Scientist: How does a binder grip a largely hydrophobic sheet with charged and polar residues around it? The target is the RCK C-terminal domain of the Trk system potassium uptake protein TrkA from Haemophilus influenzae.

Its sequence is: KNVATLRHGIAEAIEIVAHGNVNTSNIVGRKIGELRLPMGIIIGALLRGNDVIIARRQVIIEEGDHIVIYLSDKKNVPEIEKLFQP

The starting minibinder, 89 residues long, is: SPEAALAEELTDMVDGVETVEDAKEVRAKLAVKLEEHKNDKNLILKRIAIDGYIRVLVILVAYAIGAGGKEGEEEREKLAQDAEATLSL

Computed backbone of the complex, before any changes:
Amino acid sequence: KNVATLRHGIAEAIEIVAHGNVNTSNIVGRKIGELRLPMGIIIGALLRGNDVIIARRQVIIEEGDHIVIYLSDKKNVPEIEKLFQP
Amino acid sequence: SPEAALAEELTDMVDGVETVEDAKEVRAKLAVKLEEHKNDKNLILKRIAIDGYIRVLVILVAYAIGAGGKEGEEEREKLAQDAEATLSL
Repeated sequence: KNVATLRHGIAEAIEIVAHGNVNTSNIVGRKIGELRLPMGIIIGALLRGNDVIIARRQVIIEEGDHIVIYLSDKKNVPEIEKLFQP
Repeated sequence: SPEAALAEELTDMVDGVETVEDAKEVRAKLAVKLEEHKNDKNLILKRIAIDGYIRVLVILVAYAIGAGGKEGEEEREKLAQDAEATLSL
């Protein structure tokens, strides 16, 4: 369900799948700009089917989106994974 | 404020990306902004430039994941190295 991607030094780019629905998820149905992300987290884009969707503030996360995130400190991976779990 | 103006400018550039070719062009433009501000005494302007550049690198990572294969993996490694170097500024 969650996929770790590249690791290099202390920084990491990861791909996390959004699960659930507006009633069960912390992120599904929310706008990118509404997320309260830990410091050092940058969401760049969503992979939705074959489309790359730029993570503009008004973009609404849907179930099944693969969200590509950069973390400046990989110690925050568990916290981010927890946010993205229903 | 100059901070708000720079942030808006860079956000508009990145938000305008629609293709991988757009992302590459924006990366080149943000590299110029990063060079301009990497030694800026105004640490807020420096942070804005770094964050903008990192944001477009992450977008390129997403395109590389979508493309897949060996070429996608090689591109992601190059992008990760650039991101790490940028964060060291």

Colleague: It lays helix 3 across the target's Ile42, Gly44, Val68 and Tyr70, with helix 4 alongside, while binder Asp15 and Val17 make backbone hydrogen bonds to target Arg56. Every structure and binding effect we discuss is computed, not measured.

Scientist: Would the binder replacements p.Ile65Asn and p.Gln81Glu compromise its hold?

Colleague: Yes, the predicted hold weakens, so the start remains the running best. Ile65 in helix 3 rests against target Glu15, Leu47 and Val68; asparagine only hydrogen-bonds to Glu15. Position 81 in helix 4 loses a faint contact with target His8. Lost hydrophobic packing may be responsible, though neither replacement is isolated.

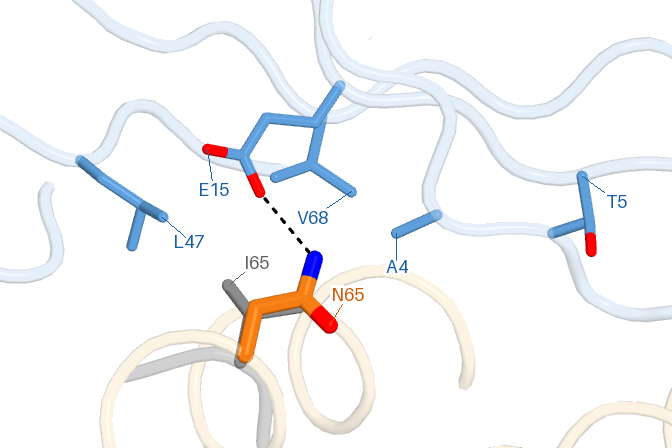
Binder p.Ile65Asn, old side chain gray and new orange, with target Glu15, Leu47 and Val68 in blue. The close-ups each come from a single predicted structure, whose polar contacts are dashed; the text goes by what most predictions agree on, which may be fewer bonds.

Scientist: Would p.Asp15Glu with p.Ala62Ile bind any differently from the running best?

Colleague: Yes, far more weakly, by prediction. Asp15 in helix 1 lies against target Arg56, and Ala62 in helix 3 against target Val68, but the mutant cannot be placed reliably. Isoleucine may overcrowd the space alanine fills.

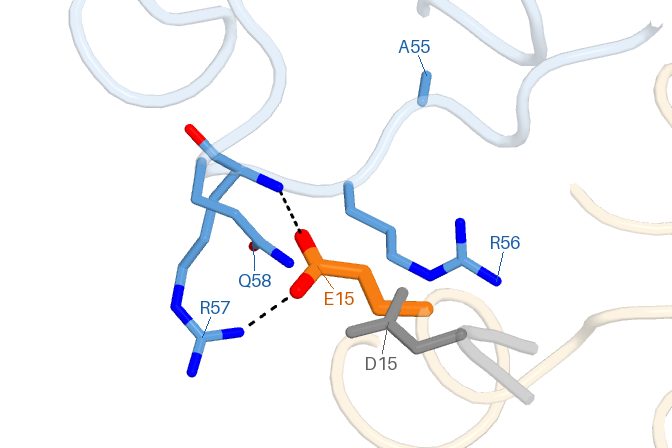
Binder p.Asp15Glu near target Ala55, Arg56 and Arg57.

Scientist: Label p.Val58Tyr as gain, loss or neutral for binding.

Colleague: A large predicted loss. Val58, midway along helix 3, nestles against target Gly44, Val68 and Tyr70. With tyrosine, no convincing complex emerges. Glycine lets a helix approach closely, probably leaving too little room for a ring.

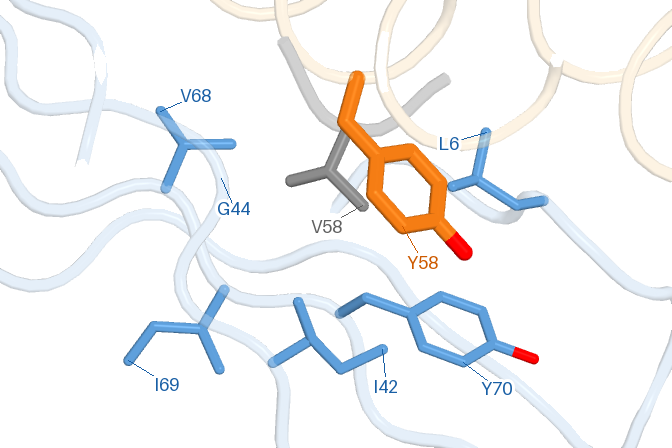
Binder p.Val58Tyr with target Gly44, Val68 and Tyr70.

Scientist: Is the mutant with p.Val17Trp and p.Ala80Phe predicted to bind more strongly?

Colleague: No, far more weakly. Binder loop residue 17 keeps its backbone bond but leaves target Ile54. In helix 4, Ala80 only grazes target Leu6, whereas phenylalanine reaches target Asn2, Ala4 and Ala13. The binder shifts, and its Val58 parts from target Gly44 and Tyr70, suggesting that peripheral bulk unseats the centre.

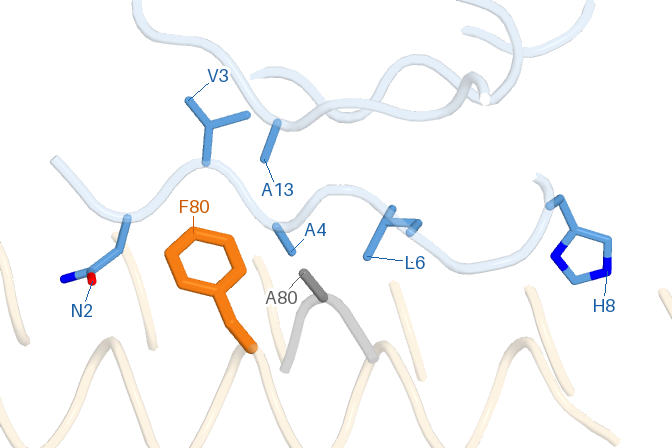
Binder p.Ala80Phe with target Asn2, Ala4 and Ala13.

Scientist: Tell me plainly whether p.Asp15Glu with p.Asp51Val helps or harms binding.

Colleague: It harms predicted binding. Glu15 on the binder keeps its contacts with target Arg56 and adds a salt bridge to target Arg57. Position 51 in helix 3 skims target Ile42 either way. Binder Val61, Ile65 and Leu87 each lose some packing, which may outweigh the bridge.

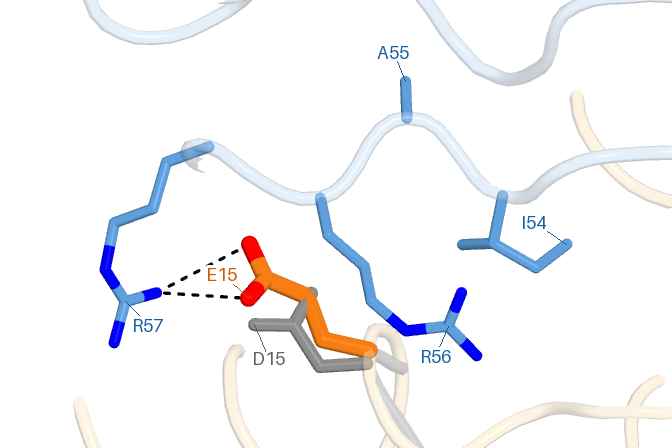
Binder p.Asp15Glu beside target Arg56 and Arg57.

Scientist: Relative to the running best, is p.Val61Ile with p.Glu74Lys tighter or looser?

Colleague: Tighter, as modelled, and both are carried forward. Val61 in helix 3 leans on target Val68; the longer isoleucine lightly brushes target Leu6, Ala13 and Val68. Position 74 in helix 4 has no lasting contact before or after. These contacts don't clearly explain the gain.

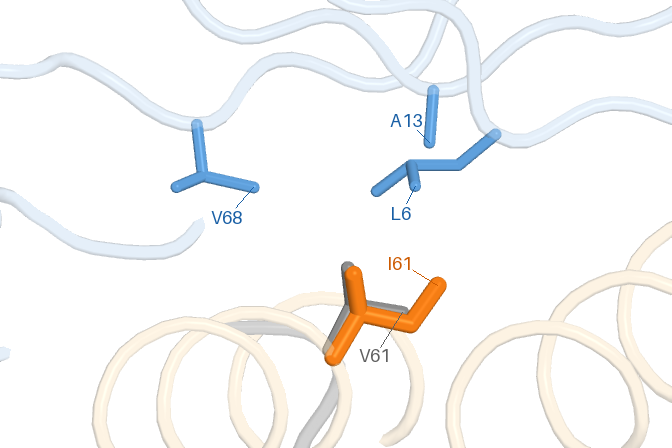
Binder p.Val61Ile with target Leu6, Ala13 and Val68.

Scientist: Would p.Ile65Arg compromise the hold?

Colleague: Yes, it is expected to. Isoleucine here covers target Leu6, Leu47 and Val68. Arginine keeps Leu47 and forms a salt bridge with target Glu15, but gives up the others. As with asparagine, a polar bond seems a poor substitute for hydrophobic cover.

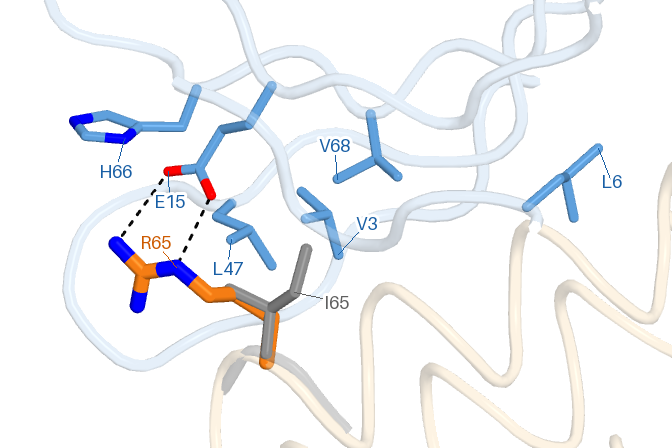
Binder p.Ile65Arg with target Glu15, Leu47 and Val68.

Scientist: Would p.Asp51Leu with p.Gln81His bind any differently?

Colleague: No, predicted binding is essentially unchanged, so neither is kept. Leucine, like aspartate, only skims target Ile42. Histidine rests on target His8 and hydrogen-bonds to it, where glutamine has no regular partner, yet this brings no evident net benefit.

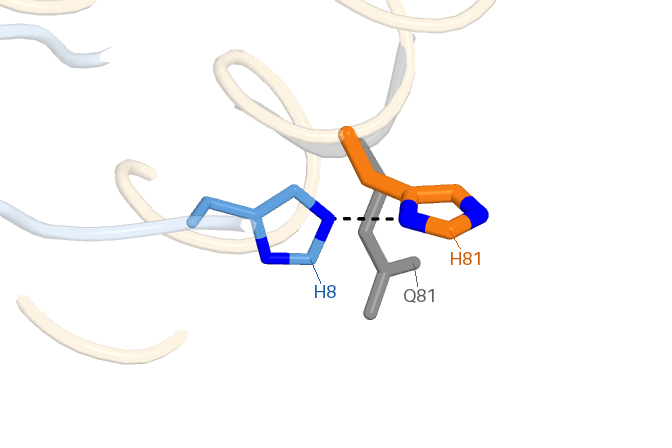
Binder p.Gln81His beside target His8.

Scientist: Is p.Asp51Ala a gain, a loss or neutral?

Colleague: A computed loss. Both side chains hardly reach target Ile42, so the local contact doesn't explain it. Elsewhere, binder Ile54, Ile65 and Ala83 lose their packing on target Ile42, Val68 and Tyr70, respectively, suggesting an indirect effect.

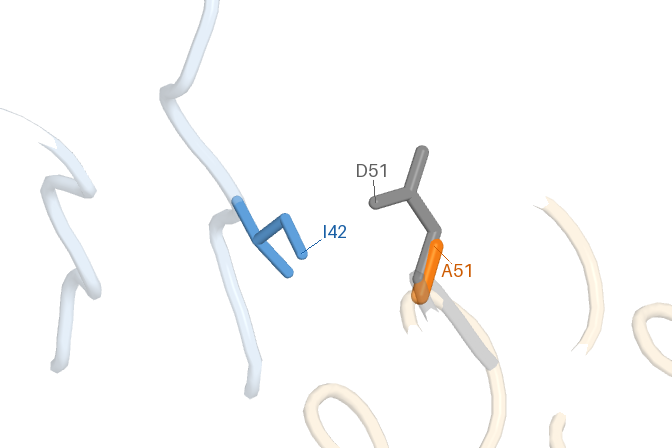
Binder p.Asp51Ala beside target Ile42.

Scientist: Is p.Asp15Tyr predicted to bind more strongly?

Colleague: No, slightly more weakly. Tyrosine preserves aspartate's packing and backbone bond with target Arg56, but binder Val17 loses its own bond to that residue. New contacts elsewhere apparently don't quite compensate.

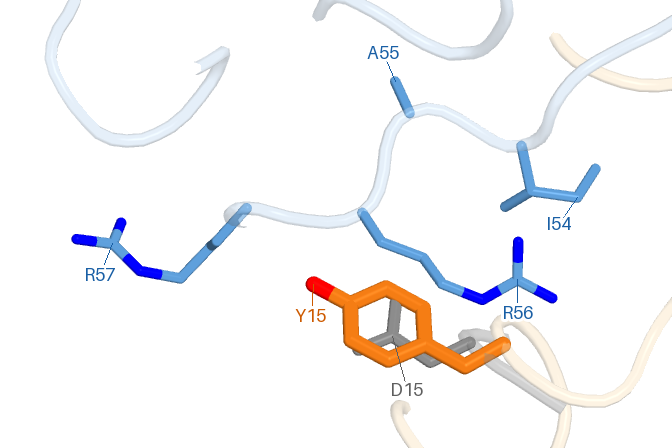
Binder p.Asp15Tyr with target Ile54, Arg56 and Arg57.

Scientist: Plainly, does p.Glu84Asp with p.Leu87Asn help or harm?

Colleague: It helps predicted binding, making this the running best. In helix 4, Glu84 grazes target His8, Ile10 and Tyr70, and the shorter aspartate only Tyr70. Asn87 keeps leucine's contact with Tyr70 but drops target Ser72. Binder Val58 now also reaches target Ile69, so the centre may seat better, though neither replacement can be credited alone.

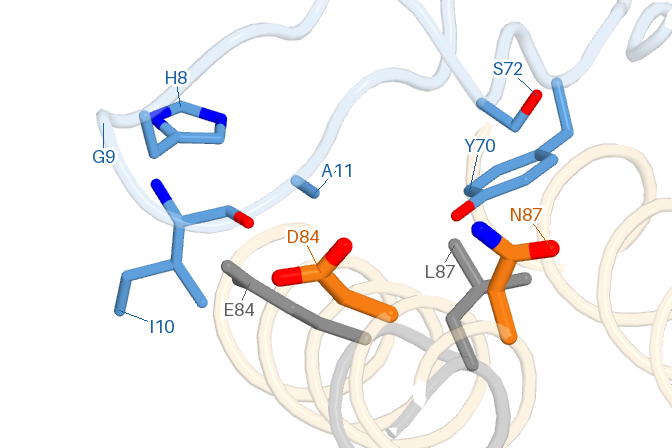
Binder p.Glu84Asp and p.Leu87Asn with target His8, Ile10, Tyr70 and Ser72.

Scientist: Is the mutant with p.Ile54Leu and p.Val58His tighter or looser?

Colleague: Far looser in prediction. Binder Ile54 in helix 3 normally meets target Ile42 and Tyr70, a turn from where Val58 covers target Gly44. The mutant has no dependable bound arrangement. Histidine may crowd the centre, as suspected for tyrosine, but leucine could contribute.

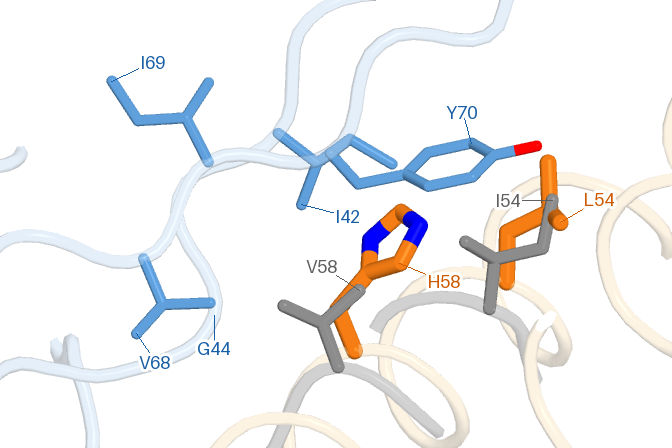
Binder p.Val58His and p.Ile54Leu with target Ile42, Gly44, Val68 and Tyr70.

Scientist: Would p.Glu77Gln with p.Gln81Leu compromise the hold?

Colleague: Unlikely; the modelled hold stays about the same, and the running best stands. Neither original helix 4 residue consistently engages the target. Gln77 now meets target His8 and Leu81 brushes target Ile10, so extra contact along this edge again seems to add little.

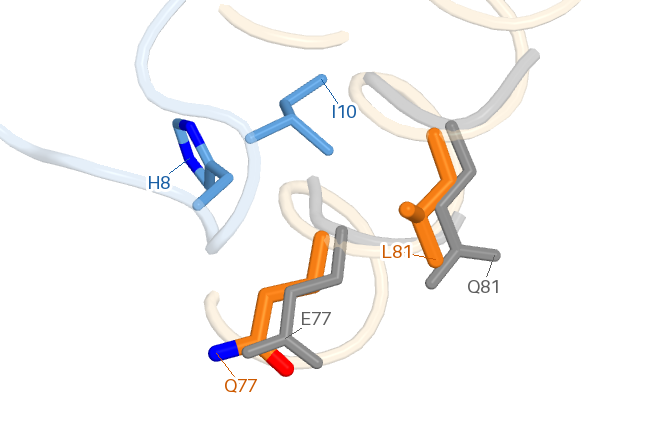
Binder p.Glu77Gln and p.Gln81Leu with target His8 and Ile10.

Scientist: Would p.Gly66Arg bind any differently?

Colleague: Yes, slightly more strongly by prediction, and it is kept. Glycine in helix 3 makes no lasting contact. Arginine stretches over target Leu47, Asn50 and Val52 and hydrogen-bonds to the backbone of target Gly49, plausibly helping by extending the interface to that loop.

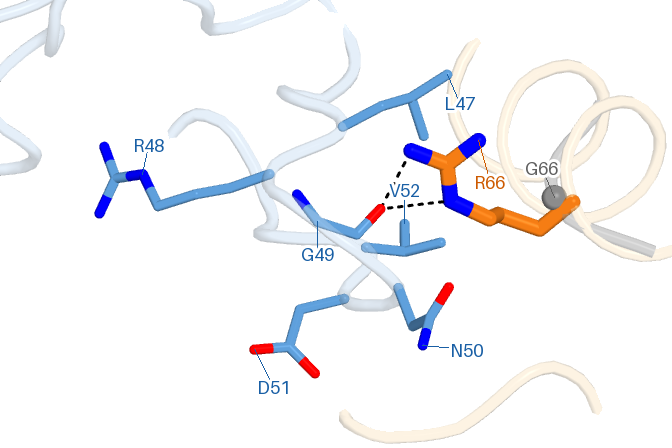
Binder p.Gly66Arg with target Leu47, Gly49, Asn50 and Val52.

Scientist: How would you label p.Asn87Ser: gain, loss or neutral?

Colleague: Neutral, as computed, so asparagine stays. Both lie against target Tyr70, and serine adds a hydrogen bond to it. Either small polar side chain seems adequate.

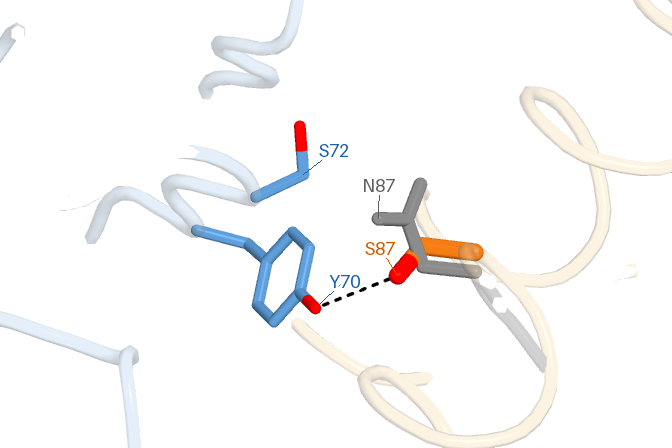
Binder p.Asn87Ser with target Tyr70 and Ser72.

Scientist: Is p.Asp15Tyr with p.Arg76Asn predicted to bind more strongly?

Colleague: No, it appears comparable and is not kept. Tyrosine retains the contacts with target Arg56 and bonds to the backbone of target Arg57, while binder Val17 again loses its backbone bond. Asn76 in helix 4 meets target Val3, where arginine has no steady partner. Gains and losses may cancel.

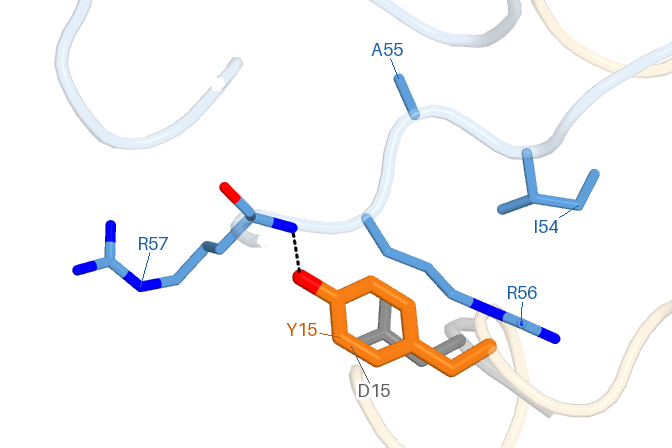
Binder p.Asp15Tyr near target Ala55, Arg56 and Arg57.

Scientist: Tell me whether p.Arg66Met helps or harms.

Colleague: Neither, really, in predicted binding, so arginine stays. Methionine covers the same target Leu47, Asn50 and Val52 without the bond to target Gly49. That suggests a long side chain's packing matters more here than its charge or hydrogen bond.

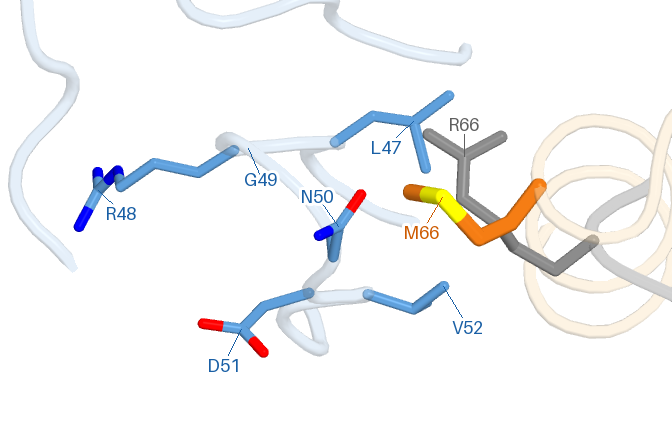
Binder p.Arg66Met with target Leu47, Gly49, Asn50 and Val52.

Scientist: Which design ranks best overall?

Colleague: The one carrying p.Val61Ile, p.Gly66Arg, p.Glu74Lys, p.Glu84Asp and p.Leu87Asn. It is predicted to bind far better than the start, with a confidently modelled interface.

Its sequence is: SPEAALAEELTDMVDGVETVEDAKEVRAKLAVKLEEHKNDKNLILKRIAIDGYIRVLVILIAYAIRAGGKEGEKEREKLAQDADATNSL

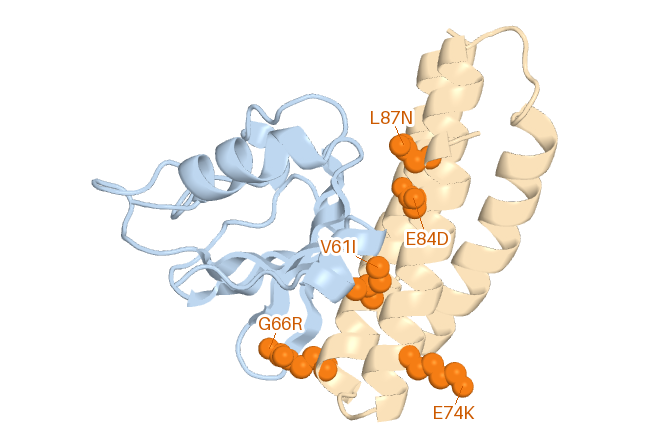
The final complex, target pale blue and binder pale orange, with side chains that differ from the start as orange spheres.

Scientist: So what does this target want from a binder?

Colleague: The predictions favor a compact aliphatic face on helix 3: binder Ile54, Val58, Ile59 and Ala62 over the sheet around target Gly44 and Val68, with hydrophobic Ile65 beside them. At the binder's edges they favor a long side chain at 66, aspartate over alanine at 51, and Asp15 and Val17 anchoring target Arg56. Binder Ile61 with Lys74, and Asp84 with a small polar residue at 87, are supported only as pairs.

They disfavor rings at binder position 58 and polar residues at 65, and, less certainly because those replacements come in pairs, added bulk at 17, 62 or 80. A new salt bridge or peripheral contact is not expected to repay lost packing on the sheet.